# Tuning a minibinder against CopR

The target is the transcriptional activator protein CopR from Bacteroidota, and the sequence used here may be a single domain of it.

Target sequence: MILIVDDKPENIFSLDKTLQAKGFRTDSALSGEEALKKCLKNEYALIILDVQMPEMDGYEVAEFLSSSKKTKDIPIIFLPPRQKLTGSFPNLLTLTVWRA

Starting minibinder, 94 residues: SNISIKEIAFIVNAINAVEAFDDDKEFDKFFEEVEKEAKKLKAEALELALDYVEAKMKLYSKDEKRPLRRLDRLKKMFKKAKKKAEKEEAAANN

Co-folded model of the target and the binder:
Amino acid sequence: MILIVDDKPENIFSLDKTLQAKGFRTDSALSGEEALKKCLKNEYALIILDVQMPEMDGYEVAEFLSSSKKTKDIPIIFLPPRQKLTGSFPNLLTLTVWRA
Amino acid sequence: SNISIKEIAFIVNAINAVEAFDDDKEFDKFFEEVEKEAKKLKAEALELALDYVEAKMKLYSKDEKRPLRRLDRLKKMFKKAKKKAEKEEAAANN
Repeated sequence: MILIVDDKPENIFSLDKTLQAKGFRTDSALSGEEALKKCLKNEYALIILDVQMPEMDGYEVAEFLSSSKKTKDIPIIFLPPRQKLTGSFPNLLTLTVWRA
Repeated sequence: SNISIKEIAFIVNAINAVEAFDDDKEFDKFFEEVEKEAKKLKAEALELALDYVEAKMKLYSKDEKRPLRRLDRLKKMFKKAKKKAEKEEAAANN
């Protein structure tokens, strides 16, 4: 199941619809706090995480997830990908992973 | 669907990178790497990429020219790659 975290419903809807049309199970969260609560209850294969959110931004969410045994190994994609965070572009196929 | 998590991650990263570069030369280098890797994708993954590019374009106003131009470049490249992949897959089934 893929978790999509974004405070803007239209961003979630566009990606949800696209993934679901291909048979993927998706879940969504409108805030960083909601995302963390859902990660306590569910298991995800990928988290797609918007950076710019009010209250708790995507980097804060990723930091919390990296501190827990249940969630530290879940691949995280940040949106938009930042040039500094992606580093070398030859590694584009490598999932963006929060540093352990 | 036979699309892997890695393929989804690649597609999502590529499409959302249209806002990640202030410098067009840096985006051009990134685009070259995306094009190189997109040639390895199957038609089903490229169909997902095209569907998502089009959905993403609808979130921008027509005045947001840079991200829309970058999305249009990705769309054309994914279309070309999908056409090629479909021909190769059809040939493999014969």

The site on the target combines a helix running from Glu10 to Lys22, hydrophobic strand residues such as Leu46, Ile48 and Ile77, and a stretch of mostly loop from Leu79 to Val97. The binder's first helix lies across the strands, its second meets target Phe89, Leu92 and Leu93, and its third follows the target helix. Every structure and outcome here is computed, and none rests on a binding measurement.

Each candidate is built on the working design, the best so far, and compared with it.

## The first helix and its neighbours

Candidate 1 changes binder Ala20 to Ser and Leu48 to Met. Ala20, at the end of the first helix, only grazes target Gln83, while Leu48, in the third, rests against target Thr18, Leu19 and Lys22. Computed binding goes up sharply, and both changes are kept. Ser20 hydrogen-bonds to the backbone of target Pro81 and lies against Leu85, with which it also shares a backbone hydrogen bond. Met48 keeps the leucine's partners, so the serine's hold on the loop is the likelier cause, though neither change is tested alone.

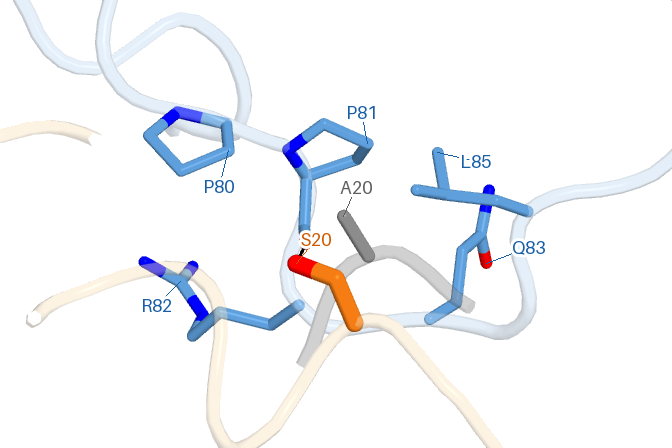
Binder Ala20 to Ser, with the old side chain gray, the new one orange, and target residues including Pro81, Gln83 and Leu85 blue. The close-ups each come from a single predicted structure, whose polar contacts are dashed; the text counts only contacts that most of the models share.

Candidate 2 changes Ile8 to Leu, Ala9 to Ile and Tyr52 to Ala. On the target, Ile8 touches Leu19 and Phe24, Ala9 touches Ile77, and Tyr52 covers Ser14, Leu15 and Thr18. It scores far below the working design. No reliable binding pose emerges, so crowding near the strands and loss of the aromatic cover are only possible explanations.

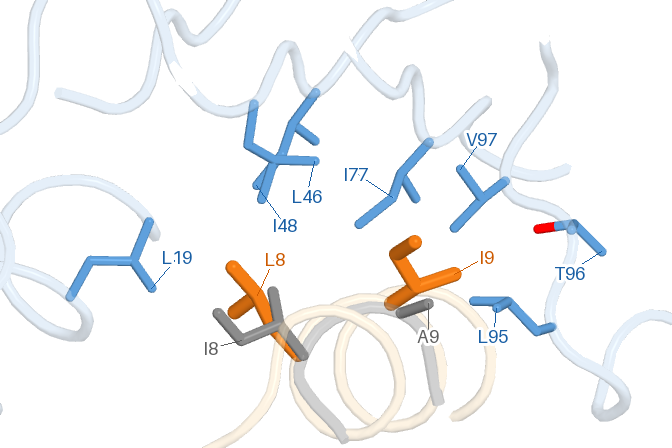
Ile8 to Leu and Ala9 to Ile, overlaid on the earlier pose near target Leu19, Leu46 and Ile77.

Candidate 3 changes Ala17 to Lys, Glu19 to His and Ser20 to Tyr. Ala17 meets target Pro80, Glu19 skims target Arg82 and Gln83, and Ser20 bonds to the loop backbone. The result is a predicted loss. Lys17 still meets Pro80 and His19 leans on Arg82, but Tyr20 trades the serine's hydrogen bonds for contact with target Lys84. A ring may be too large to sit so near that backbone.

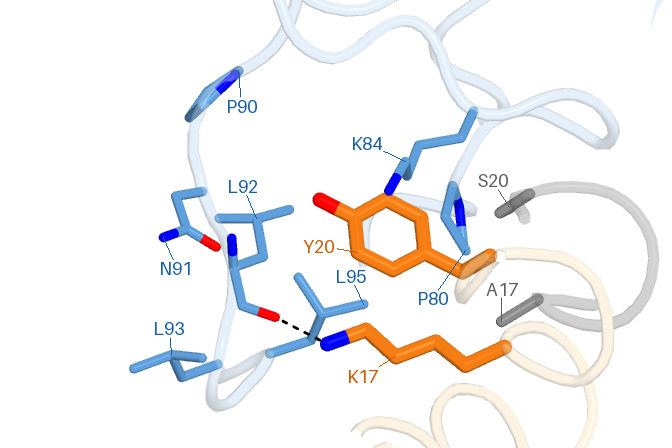
Ser20 to Tyr and Ala17 to Lys, with target residues including Pro80 and Lys84.

## Around the binder's first turn

Candidate 4 changes Asp22 to Pro, in the loop after the first helix, and Glu26 to Asp, in the second helix. Asp22 touches target Lys84, and Glu26 has no steady partner. The pair is predicted to improve binding and joins the working design. Pro22 now meets target Gln83, Asp26 meets target Thr86, and binder Glu19 gains a backbone hydrogen bond with Gln83. Proline may stiffen the turn in a useful shape, although the aspartate could matter as much.

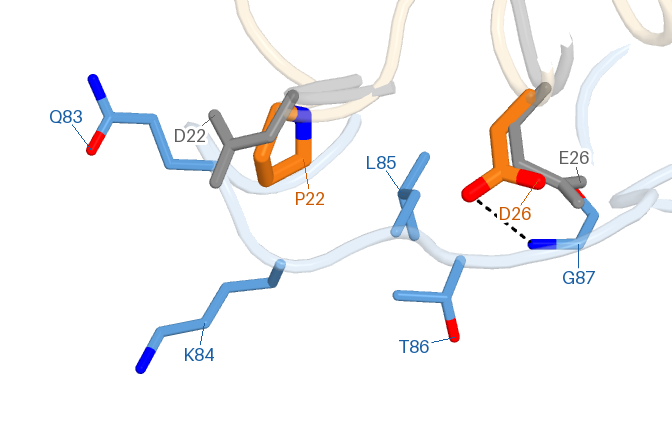
Asp22 to Pro and Glu26 to Asp beside target Gln83, Lys84 and Thr86.

In candidate 5, Ser1 goes to Val, Pro22 to Ile and Leu59 to Glu. Ser1 lies against target Lys22 and Phe24, Pro22 against Gln83, and Leu59 against Glu10. Computed binding drops steeply. Val1 touches target Gly23 and Phe24, Ile22 retains Gln83, and Glu59 hydrogen-bonds to target Ser14, while binder Ile3 loses Phe24. A looser turn could be responsible, as could a negative charge placed near Glu10.

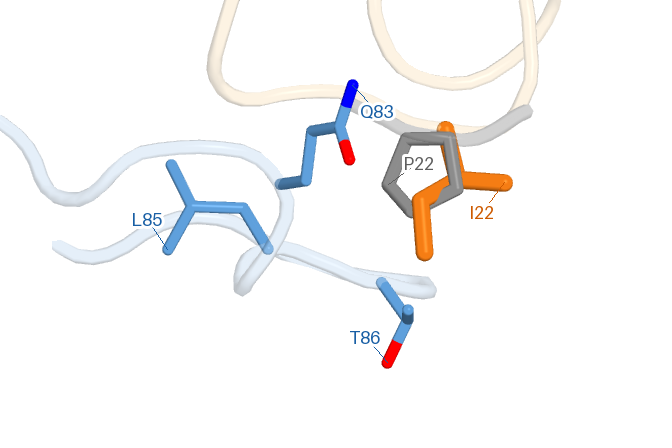
Pro22 to Ile with target Gln83, Leu85 and Thr86.

Candidate 6 changes Ser20 to Val and Phe21 to Trp. The serine bonds to the backbone of target Pro81, Lys84 and Leu85, and the phenylalanine contacts Leu85 and Phe89. This candidate ranks much lower. Val20 only brushes the loop, Trp21 keeps Phe89 alone, and the backbone bond from binder Glu19 disappears. Valine is branched and has no hydroxyl, which plausibly disrupts the pairing with the loop.

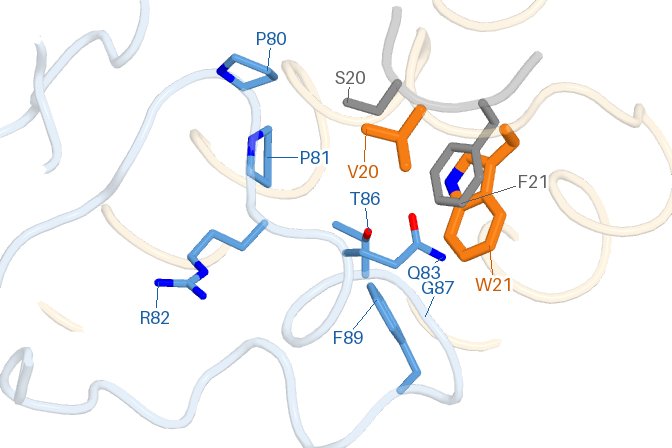
Ser20 to Val and Phe21 to Trp near target Pro81, Gln83 and Phe89.

## The target's strands and nearby leucines

Candidate 7 changes Ile5 to His and Ala9 to Ser. Ile5 sits on target Leu46 and Leu95, and Ala9 on Ile77. Computed binding is about level, and neither change is kept. Both new residues retain those partners. His5 adds target Ala45, while Ser9 adds Leu95 and a hydrogen bond to the backbone of target Thr94. The cost of burying polar groups may offset the extra contacts.

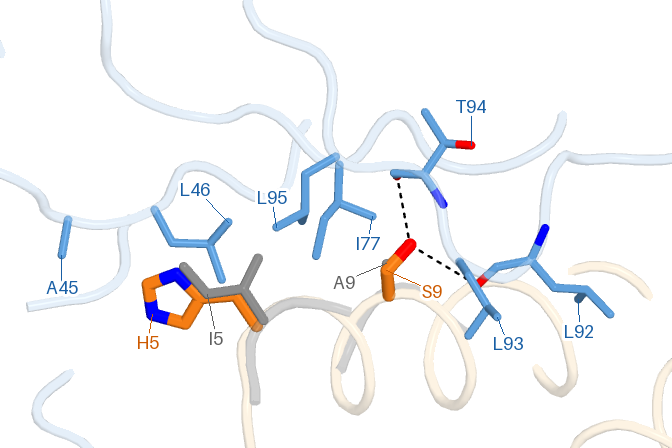
Ile5 to His and Ala9 to Ser with target Leu46, Ile77, Thr94 and Leu95.

Candidate 8 changes Asn13 to Tyr, Ser20 to Glu and Ala55 to Leu. Asn13 hydrogen-bonds to the backbone of target Leu92, Ser20 holds the loop, and Ala55 touches target Ser14. A large predicted loss follows. The pose shifts, with Tyr13 among target Pro81, Leu85, Phe89, Leu95 and Thr96, and Leu55 reaching target Lys17. Glu20 touches target Pro80 but makes none of the serine's bonds. The added bulk probably moves the binder out of register with the loop.

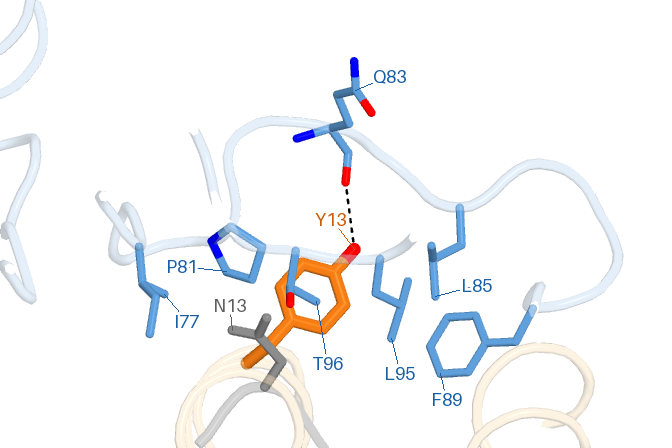
Asn13 to Tyr with target Pro81, Leu85, Phe89, Leu95 and Thr96.

Candidate 9 changes Asn13 to Ile and Lys62 to Ala. The asparagine has its bond to target Leu92, while the lysine, in a binder loop, makes no lasting contact. The ranking is essentially unchanged, so the working design stays. Ile13 nestles against target Ile77 and Leu92, suggesting that hydrophobic contact can stand in for the hydrogen bond.

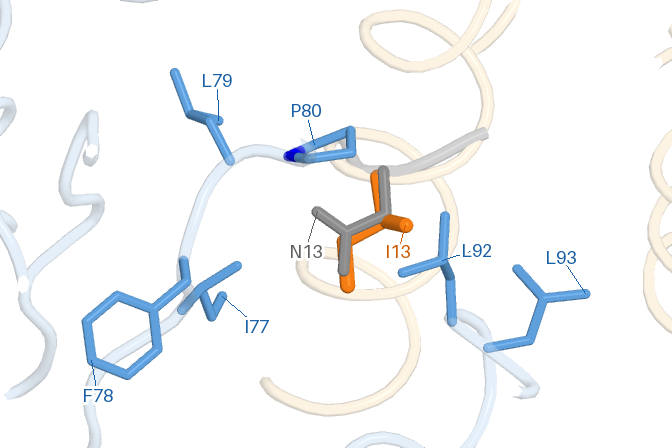
Asn13 to Ile near target Ile77, Pro80 and Leu92.

Candidate 10 takes Phe10 to Tyr and Phe21 to Leu. The first ring touches target Leu93, and the second Leu85 and Phe89. Together the changes are predicted to impair binding severely. Tyr10 and Leu21 make only glancing contact with Leu93 and Phe89 respectively, and binder Glu19 loses its backbone bond. Leucine may be too small to support the target loop as Phe21 does.

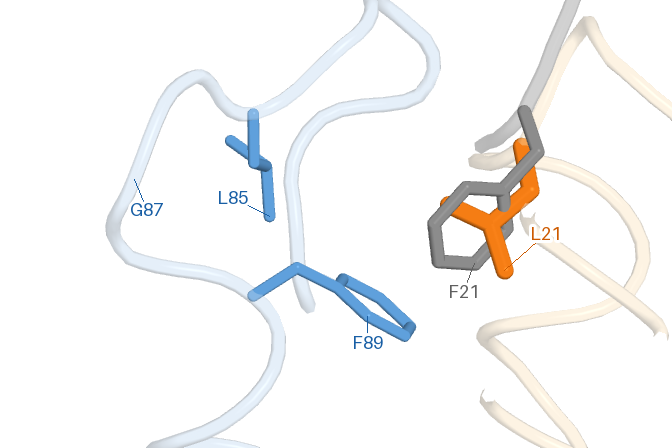
Phe21 to Leu with target Leu85, Gly87 and Phe89.

Candidate 11 changes Phe10 to Ile, Asn13 to Ile and Ile15 to Val. Phe10 contacts target Leu93, Asn13 bonds to Leu92, and Ile15 has no regular target partner. It scores above the working design, and all three changes carry forward. Ile13 now fits among target Ile77, Pro80, Leu92, Leu93 and Thr96, while Ile10 hardly reaches Leu93 and Val15 stays out of contact. Binder Phe30 gains target Phe89, and binder Lys56 hydrogen-bonds to target Asn11. Since Ile13 brings no gain in candidate 9, its smaller neighbours may help it settle here.

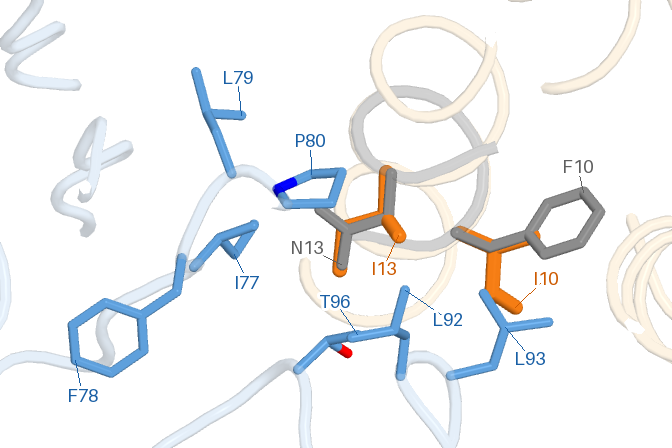
Asn13 to Ile and Phe10 to Ile with target Ile77, Pro80, Leu92, Leu93 and Thr96.

Candidate 12 changes Val12 to Glu and Ile13 to Leu. Val12 rests on target Ile48, and Ile13 occupies the pocket just described. Computed binding goes far down, and the complex cannot be modelled with confidence. A charge buried against a hydrophobic strand is the likely problem, though leucine's different branching may contribute.

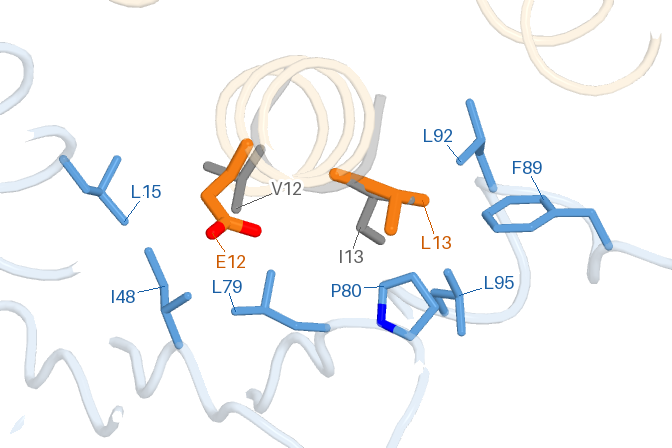
Ile13 to Leu and Val12 to Glu with target Ile48, Pro80 and Leu92.

## The rim, the centre and the target helix

Candidate 13 changes Ser1 to Lys and Val34 to Tyr. Ser1 touches target Lys22 and Phe24, while Val34, in the second helix, just reaches target Leu93. The candidate ranks lower. Lys1 has no stable contact, perhaps because Lys22 repels it. Tyr34 meets target Phe89 as binder Phe21 loses it, so the rings may compete, and binder Val12 also parts from target Ile48.

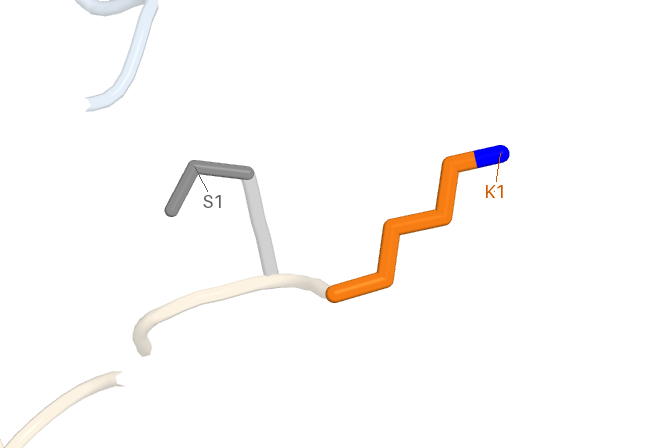
Ser1 to Lys, with the old binder overlaid on the new pose and no target residue near enough to draw.

In candidate 14, Asn16 goes to Trp and Met48 to Tyr. Asn16 contacts target Pro80, and Met48 contacts Thr18, Leu19 and Lys22. The predicted loss is large. Trp16 spreads over target Asn11, Asp50, Leu79 and Pro80 and bonds to the Pro80 backbone, while Tyr48 adds a hydrogen bond to Thr18. However, binder Val12, Ile13 and Tyr52 lose target Ile48, Pro80 and Thr18 respectively. The larger rings seem to make their contacts at their neighbours' expense.

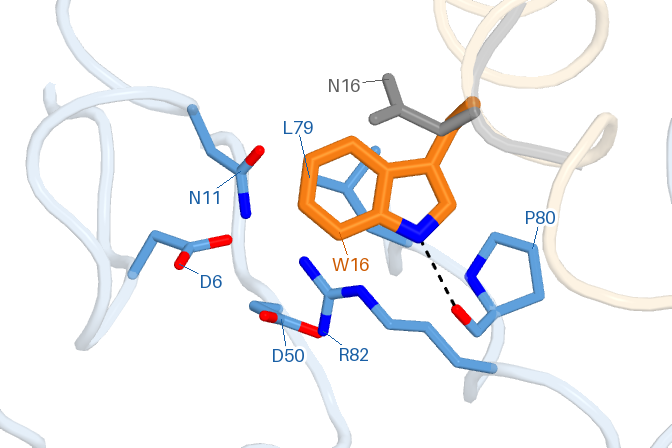
Asn16 to Trp with target Asn11, Asp50, Leu79 and Pro80.

Candidate 15 changes Ile13 to Phe and Tyr52 to Trp. Ile13 sits in its pocket, and Tyr52 covers target Ser14, Leu15 and Thr18. It scores far below the working design. Phe13 picks up target Leu85 but gives up Ile77 and Leu93. Trp52 keeps the same partners, although binder Lys56 loses its bond to target Asn11. As with tyrosine earlier, a ring may fit position 13 poorly, but neither is tested alone.

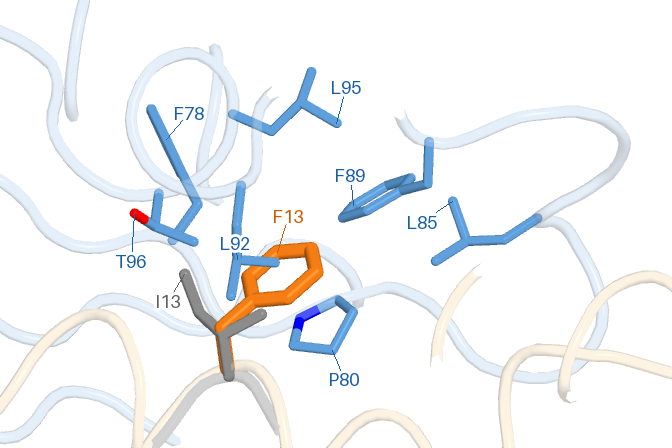
Ile13 to Phe with target Pro80, Leu85, Leu92 and Thr96.

Candidate 16 changes Glu44 to Asp and Leu59 to Ile, both in the third helix. Glu44 lightly touches target Lys22, and Leu59 lies against target Glu10. Computed binding holds about steady, and the changes are not adopted. Both positions keep their contacts, probably because charge and hydrophobic character are preserved.

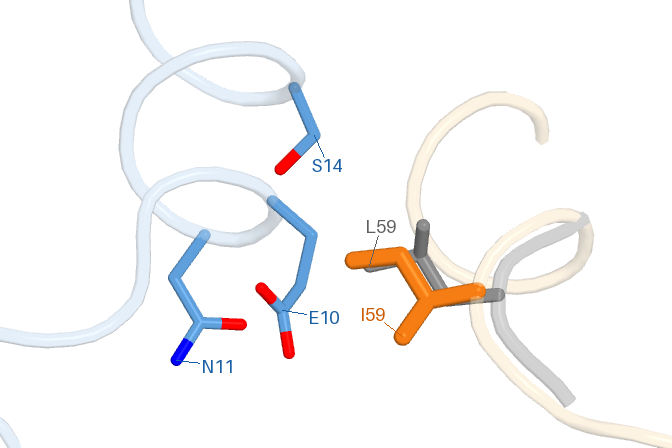
Leu59 to Ile with target Glu10, Asn11 and Ser14.

## The whole interface

The best design is candidate 11, which ranks far above the start and has a confidently predicted interface. It carries Phe10 to Ile, Asn13 to Ile, Ile15 to Val, Ala20 to Ser, Asp22 to Pro, Glu26 to Asp and Leu48 to Met.

Final sequence: SNISIKEIAIIVIAVNAVESFPDDKDFDKFFEEVEKEAKKLKAEALEMALDYVEAKMKLYSKDEKRPLRRLDRLKKMFKKAKKKAEKEEAAANN

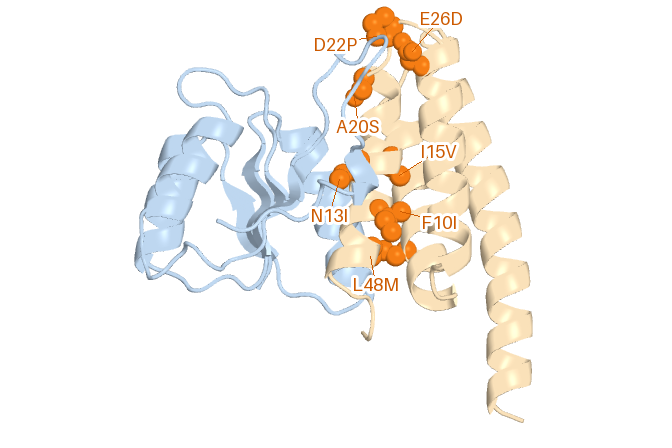
The whole final complex, with the target pale blue, the binder pale orange and side chains that differ from the start as orange spheres.

Because every candidate combines changes, preferences at single positions are inferences. At the target loop from Pro81 to Phe89, the predictions favor a small hydrogen-bonding serine at binder position 20, supported by Phe21, Pro22 and Asp26. Over the strands they favor compact hydrophobic binder residues: Ile8, Ala9, Val12 and Ile13, the last accompanied by Ile10 and Val15. Along the target helix, binder Met48 and Tyr52 supply nonpolar cover, flanked by a salt bridge from Glu47 to target Lys22 and a hydrogen bond from Lys56 to target Asn11.

The predictions tolerate His5 with Ser9, and conservative swaps at binder positions 44 and 59. They argue against replacing Ser20, Phe21 or Tyr52, placing large rings at 13 or 16, and introducing charge at 1, 12 or 59. Above all, they favor side chains that fit without disturbing the backbone pairing at the loop or the packing on the strands.